User: How can an antibody grip a site where exposed valine, tyrosine and tryptophan side chains lie among charges of both signs?

The target is a DUF538 family protein from Magnoliopsida: MKMATALLEEFGLPLGLLPLAEVIEVGFVRATGYMWITQRKKVEHRFKMVSKQVSYDAEITGYVKAKCIKKLKGVKAKELMLWPPVNEITVDHPPTGKIHFKSLAGVTKTFPVEAFAAGQ

The starting Fv is: VH: QVQLVQSGAEVKKPGSSVKVSCKASGGSFRRSDIHWVRQAPGQGLEWMGIIIIPRDKPYYNQRFKGRVTITADESTSTAYMELSSLRSEDTAVYYCAREDSGIAKRIEMAVWGQGTLVTVSS VL: DIVMTQTPLSLSVTPGQPASISCRSSQSLDDDDILSLVHWYLQKPGQSPQLLIYETSNRESGVPDRFSGSGSGTDFTLKISRVEAEDVGVYYCMQYDFDQITFGQGTKLEIK

In silico complex, binder last:
Amino acid sequence: MKMATALLEEFGLPLGLLPLAEVIEVGFVRATGYMWITQRKKVEHRFKMVSKQVSYDAEITGYVKAKCIKKLKGVKAKELMLWPPVNEITVDHPPTGKIHFKSLAGVTKTFPVEAFAAGQ
Amino acid sequence: QVQLVQSGAEVKKPGSSVKVSCKASGGSFRRSDIHWVRQAPGQGLEWMGIIIIPRDKPYYNQRFKGRVTITADESTSTAYMELSSLRSEDTAVYYCAREDSGIAKRIEMAVWGQGTLVTVSS
Amino acid sequence: DIVMTQTPLSLSVTPGQPASISCRSSQSLDDDDILSLVHWYLQKPGQSPQLLIYETSNRESGVPDRFSGSGSGTDFTLKISRVEAEDVGVYYCMQYDFDQITFGQGTKLEIK
């Protein structure tokens, strides 16, 4: 938990972006940007401000860079009856107050950054 | 204390392959990342790649893509670097290096092996 | 690819005098309050490289306090406040941003 939050903070990502439970392991290799997070079981979370349900698999991987996570695996955002995988999350630089979720299929959804702050 | 002990010097012919071993002792091998760096005679350090052992996931410097293979064997606590299609320019000392497991924050390439001289000549 | 350029390439210092080694990257290593990370290594004659400074300014355990590191953006500096005979060797800076690791070409330090 603390390691995942510290990683988000270091790379300028909202601290509530990964609302995980019972984290077993967090790994990050700075040379490659590669991260992995293992939690005991899948978590579903609803971001109230934007009414968006997101699922977090027991194993999450991705590549962390300044204000973004690329090639994300293990995160899906509910659209109607489907759960398209989220492939990339990006916070604008310079700051505009916006965060972007890009699905594996290339569809981008934009939200206020505040929707993903700690405690949301 | 973590130590890395590498295999002995090798003399190879052009076109052949070499496989250098790096045996770790002390600390957890399973949770480590092993880098490979080479140094041609009189030259600087050149990063070749890394293996992230807990994920069994190698990454290579694109300059060596296709010729270098990095692997690890948890049962023997040993990492390997294999370089194929050797040329005289591959003559170098090859080092393995890993993070310092005694520090809460991972610090890459804090502990280095003694180096392995590979000489490529006809 | 990021290129790390060290200056000077060779340095001859009278014992007890300060030394300064510069390392410049071809691209900025800072990105909107993201920590730029450069390591400094010393390779003494006939030895493997050893870590001196990690993450730009932190001394590795056992490294004397006469070594210090600083920098941001494209410019990074290693300083030795008082050079001693045991400091002889080649100093390398290293960066590990942008999915690659790159060493500087090295700075040879000698005693006058």

Advisor: It has to cover nonpolar surface while leaving charged groups paired or in water. Every structure and change in binding here is computed, with nothing measured. Numbering is sequential along each chain; HC and LC mark the antibody's heavy and light chains, and unprefixed residues are the target's.

User: What do HC Glu108Leu, LC Thr56Val and LC Gln100Thr do?

Advisor: This mutant ranks far below the start, which remains the current lead. Originally, HC Glu108 grazes Val29, Arg30 and Ala31, LC Gln100 grazes Ala31, and LC Thr56 has no stable contact. The mutant cannot be placed reliably, so the cause is unclear.

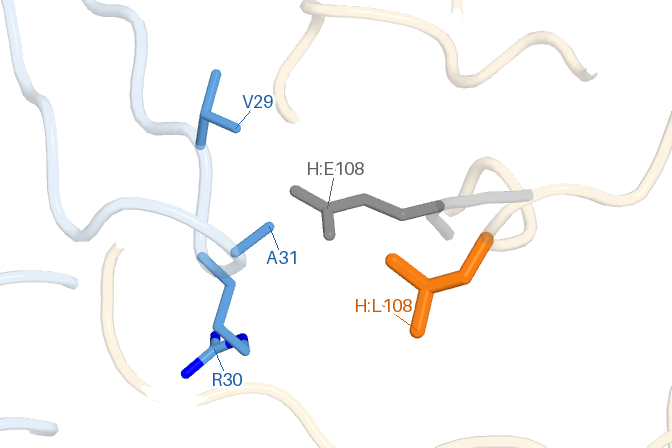
HC Glu108Leu overlaid on the earlier pose near Val29, Arg30 and Ala31, with the old side chain gray, the new orange and the target blue. Only one of the repeated predictions is pictured each time, with dashes for its possible hydrogen bonds; a bond that most other predictions lack is treated as absent in the text.

User: And HC Lys57Asn with LC Asp31Tyr and LC Asp32Phe?

Advisor: Predicted affinity is far lower. HC Lys57 originally rests against Tyr34 and LC Asp31 against Ala66, while LC Asp32 hydrogen-bonds to His93. Two new rings may crowd CDR-L1, but no dependable structure confirms this.

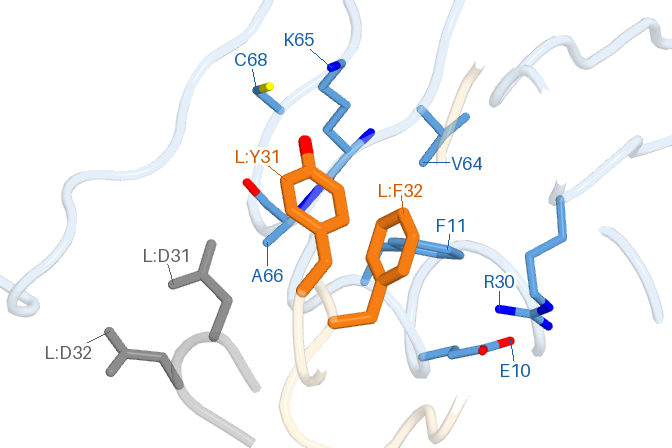
LC Asp31Tyr and LC Asp32Phe overlaid on the earlier pose near Phe11, Lys65 and Ala66.

User: What about HC Ala104Arg, LC Leu35Ser and LC Asp99Gly?

Advisor: The mutant ranks higher and becomes the current lead. LC position 99 trades a Lys65 salt bridge for glancing contact with Ala31 and Thr32, and LC Asp31 loosens from Ala66. Neither other position makes steady contact, leaving the gain unexplained.

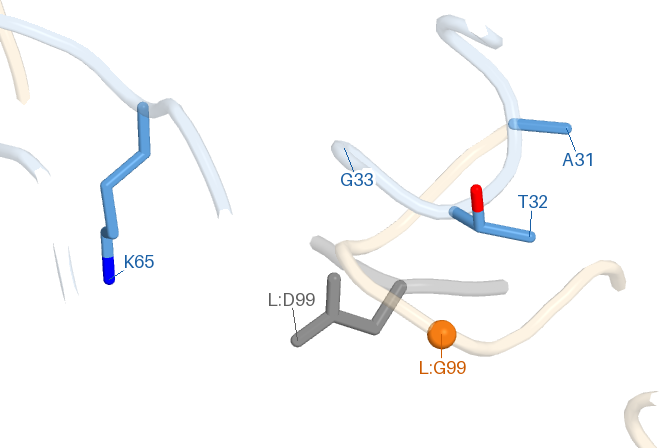
LC Asp99Gly beside Ala31, Thr32 and Lys65.

User: HC Pro54Ala, HC Ile103Val, LC Glu60Phe and LC Phe98Tyr?

Advisor: The predicted effect is positive, and all four carry forward. In CDR-L3, tyrosine keeps phenylalanine's Gly33 contact and adds Thr32 and Lys65, so its hydroxyl may suit this polar edge. HC Ala54 retains Trp36, HC Asp33 now meets Val29, and the other mutated positions lack steady contacts. Individual credit is uncertain.

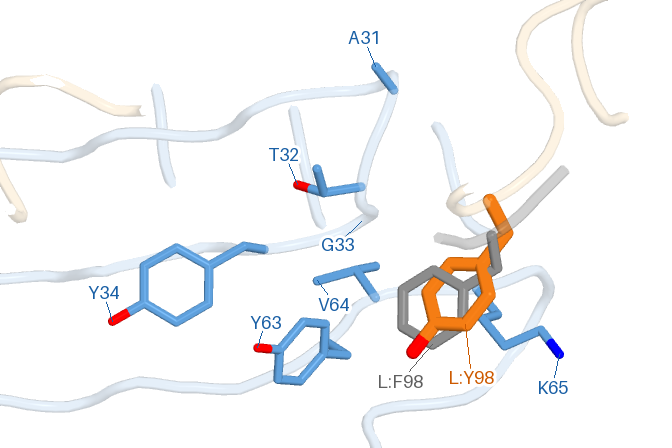
LC Phe98Tyr beside Thr32, Gly33 and Lys65.

User: How do HC Ile52Tyr, HC Tyr59Trp and LC Tyr96Trp fare?

Advisor: They give a far poorer predicted binder, with no trustworthy placement. In the current lead, HC Ile52 nestles against Val29, Tyr34 and Trp36, HC Tyr59 hydrogen-bonds to Tyr63, and LC Tyr96 lies against Arg30. Larger side chains may not fit.

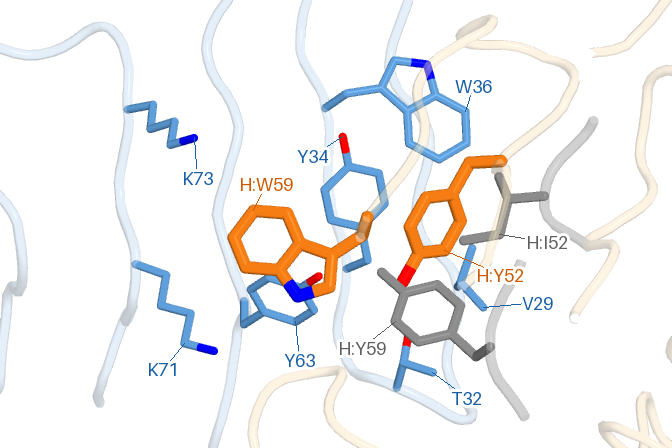
HC Ile52Tyr and HC Tyr59Trp near Val29, Tyr34, Trp36 and Tyr63.

User: HC Arg55Gly, HC Tyr59Arg and LC Asp31Gly?

Advisor: This ranks far lower, and its geometry is uncertain. Glycine cannot supply HC Arg55's salt bridge to Glu59 or hydrogen bond to Tyr34, and HC Tyr59's ring against Thr32 and Tyr63 disappears. LC Asp31 only skims Ala66, making the CDR-H2 losses likelier causes.

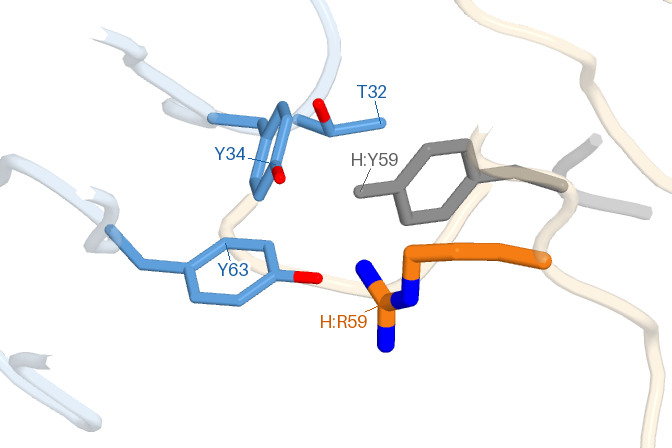
HC Tyr59Arg near Thr32, Tyr34 and Tyr63.

User: What does HC Asp33Val do alone?

Advisor: Predicted affinity is higher, making this the current lead. This CDR-H1 valine touches Val29 less than aspartate does, but CDR-H3 gains: HC Ser101 forms a backbone hydrogen bond with Phe28 and meets Trp36, HC Arg106 reaches Phe28, and HC Lys105's charge no longer crowds Arg30. Removing a carboxylate beside nonpolar surface may let that loop settle.

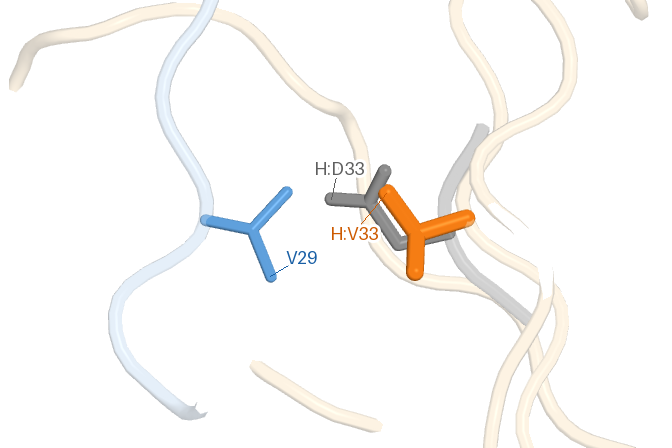
HC Asp33Val beside Val29.

User: And HC Asp100Glu?

Advisor: It ranks lower. Neither acid steadily contacts the target, but HC Arg106 loses Phe28, suggesting that the extra methylene disturbs CDR-H3.

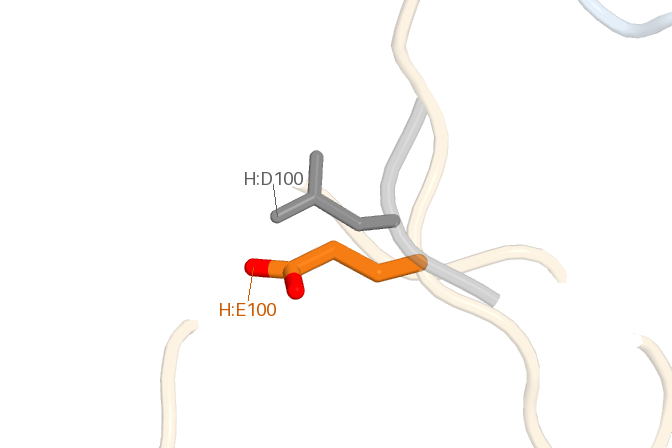
HC Asp100Glu, with no target residue close enough to draw.

User: HC Tyr59Val, HC Val103Ser and HC Glu108Asp?

Advisor: The predicted effect is strongly negative. HC Val59 keeps Thr32 but loses Tyr34 and Tyr63, hydrogen bond included. HC Ser103 only brushes Met3, where valine packs, and the shorter HC Asp108 drops the Arg30 salt bridge. Each loss could contribute.

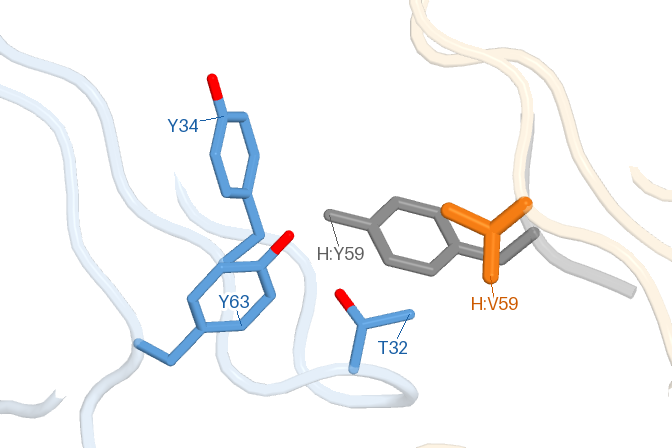
HC Tyr59Val near Thr32, Tyr34 and Tyr63.

User: What happens with HC Arg104Trp?

Advisor: It is a poorer predicted binder. Tryptophan extends arginine's Ala6 contact to Met3 and Leu7, but HC Ser101 loses its Phe28 backbone bond and Trp36 contact, and HC Arg106 leaves Phe28. Extra packing on the helix apparently unseats the loop from the strand.

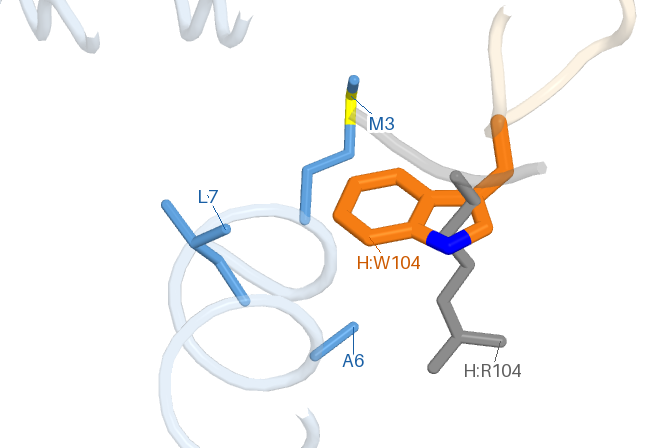
HC Arg104Trp beside Met3, Ala6 and Leu7.

User: HC Ile53Val, HC Glu108Leu and LC Thr56Val?

Advisor: This ranks higher and becomes the current lead. HC Leu108 replaces the Arg30 salt bridge with packing against Arg30 and Ala31, plausibly using arginine's nonpolar stem. HC Glu99 gains a hydrogen bond to Arg30's backbone, while neither new valine makes steady contact. Two of these mutations appear in the first mutant, so its drop may reflect LC Gln100Thr or the different background.

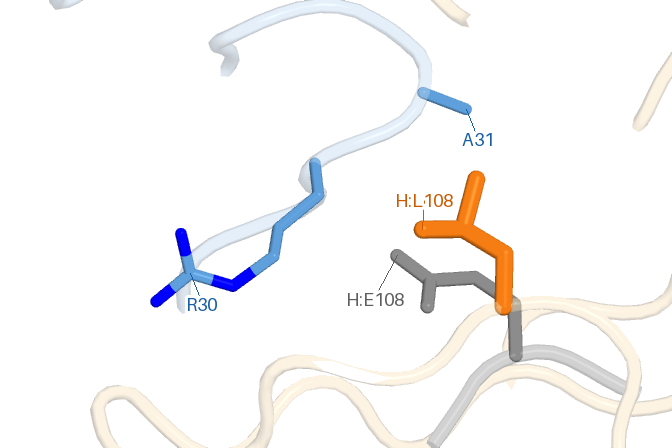
HC Glu108Leu beside Arg30 and Ala31.

User: What of HC Ile52Leu, HC Ser101Met and LC Tyr98Ser?

Advisor: Predicted affinity is much lower, and no reliable complex emerges. LC Ser98 lacks the ring covering Phe11, Arg30, Thr32 and Gly33. The HC mutations both reshape side chains against Trp36 and may share the blame.

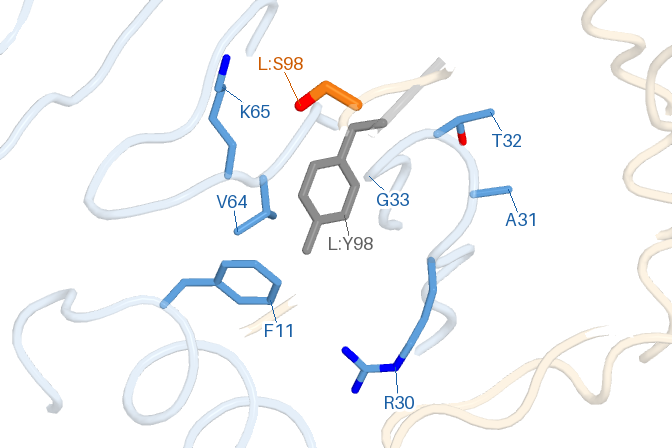
LC Tyr98Ser near Phe11, Arg30, Thr32 and Gly33.

User: HC Ala54Leu, HC Asp100Leu and LC Ile34Leu?

Advisor: The predicted effect is negative. LC Leu34 keeps Ala66 but loses Phe11, HC Leu54 still meets Trp36, and HC position 100 stops grazing Phe28. HC Ile52's packing and HC Arg55's hydrogen bond with Tyr34 vanish, perhaps through crowding, and the Phe28 backbone bond shifts to HC Gly102.

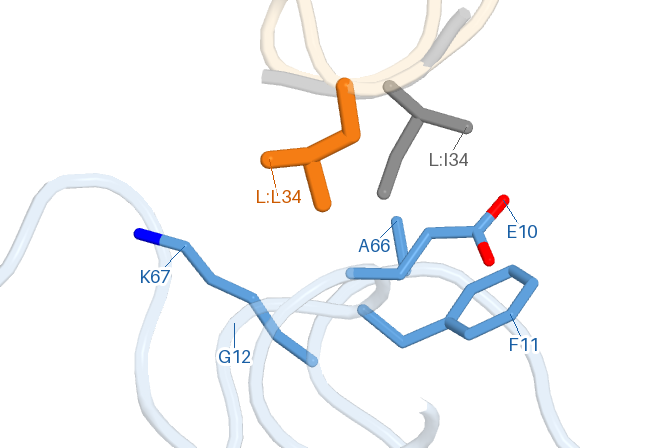
LC Ile34Leu near Phe11 and Ala66.

User: And HC Glu99Gln, HC Ser101Arg and LC Asp33Ser?

Advisor: Together they rank lower. HC Arg101 gains a Glu25 salt bridge as HC Arg30 loses its own, so it probably adds little. Hydrogen bonds from HC positions 99 and 101 to the target backbone disappear, as does LC Asp33's faint contact with Lys67 and His93.

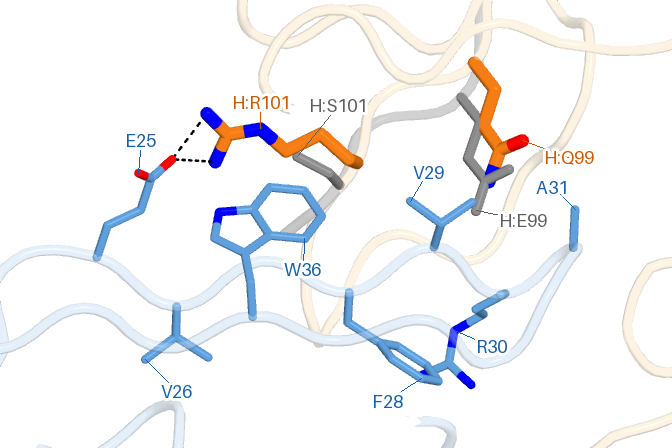
HC Ser101Arg and HC Glu99Gln near Glu25, Phe28, Arg30 and Trp36.

User: HC Val33Met, HC Lys57Tyr and LC Ile34Arg?

Advisor: This is a much poorer predicted binder, with an unresolved binding mode. LC Arg34 puts charge where isoleucine meets nonpolar Phe11 and Ala66, which is plausibly costly. The HC mutations add bulk at contacts with Val29 and Tyr34.

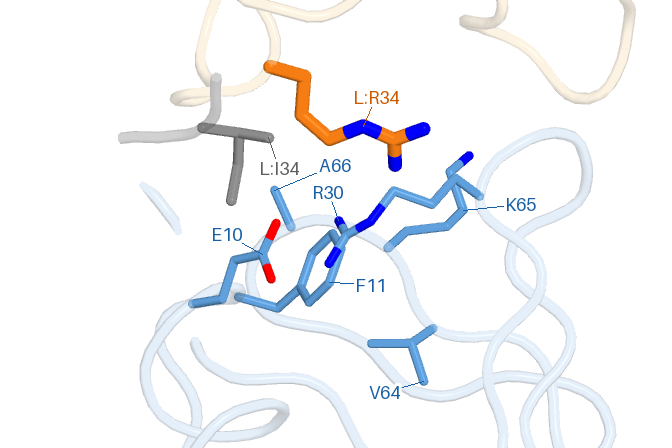
LC Ile34Arg near Phe11, Arg30 and Ala66.

User: HC Arg55Lys, HC Tyr59Met, HC Arg106Ala and LC Tyr96Lys?

Advisor: The mutant ranks far lower. HC Lys55 keeps Glu59 and Trp36 but loses Tyr34, suggesting that arginine's flat guanidinium offers more than charge. HC Met59 loses the Tyr63 hydrogen bond, HC Ala106 the Glu10 salt bridge, and HC Val103 its helix packing. LC Lys96's new bond to Arg30's backbone apparently cannot compensate.

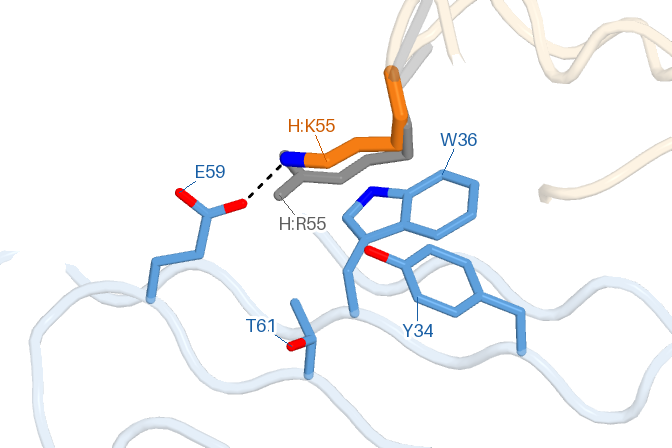
HC Arg55Lys near Tyr34, Trp36 and Glu59.

User: Which design is best overall?

Advisor: The current lead, completed by HC Ile53Val, HC Glu108Leu and LC Thr56Val, ranks far above the start and has a confidently predicted interface.

Its sequence is: VH: QVQLVQSGAEVKKPGSSVKVSCKASGGSFRRSVIHWVRQAPGQGLEWMGIIIVARDKPYYNQRFKGRVTITADESTSTAYMELSSLRSEDTAVYYCAREDSGVRKRILMAVWGQGTLVTVSS VL: DIVMTQTPLSLSVTPGQPASISCRSSQSLDDDDISSLVHWYLQKPGQSPQLLIYEVSNRFSGVPDRFSGSGSGTDFTLKISRVEAEDVGVYYCMQYDYGQITFGQGTKLEIK

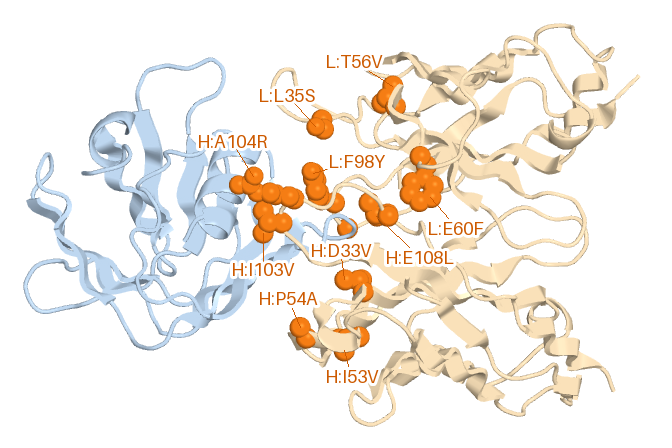
The final complex, with the target pale blue, the binder pale orange and side chains differing from the start as orange spheres.

User: What does this target want from a binder?

Advisor: The predictions favor covering Val29, Tyr34 and Trp36 with compact nonpolar HC Val33, Ile52 and Ala54. Beside these belong side chains that both pack and hydrogen-bond: HC Arg55 at Tyr34 and Glu59, and HC Tyr59 at Tyr63.

In CDR-H3, they favor bonds to the target backbone from HC Glu99 and HC Ser101, nonpolar HC Val103 on the helix, HC Leu108 against Arg30, and positive HC Arg106 at Glu10. Branched LC Ile34 and aromatic LC Tyr98 cover Phe11.

They disfavor an acid at HC position 33, extra bulk in CDR-H2, charge at LC position 34, and new contacts that cost backbone hydrogen bonds. Most of these preferences are inferred from combined mutations, so each position's share remains uncertain.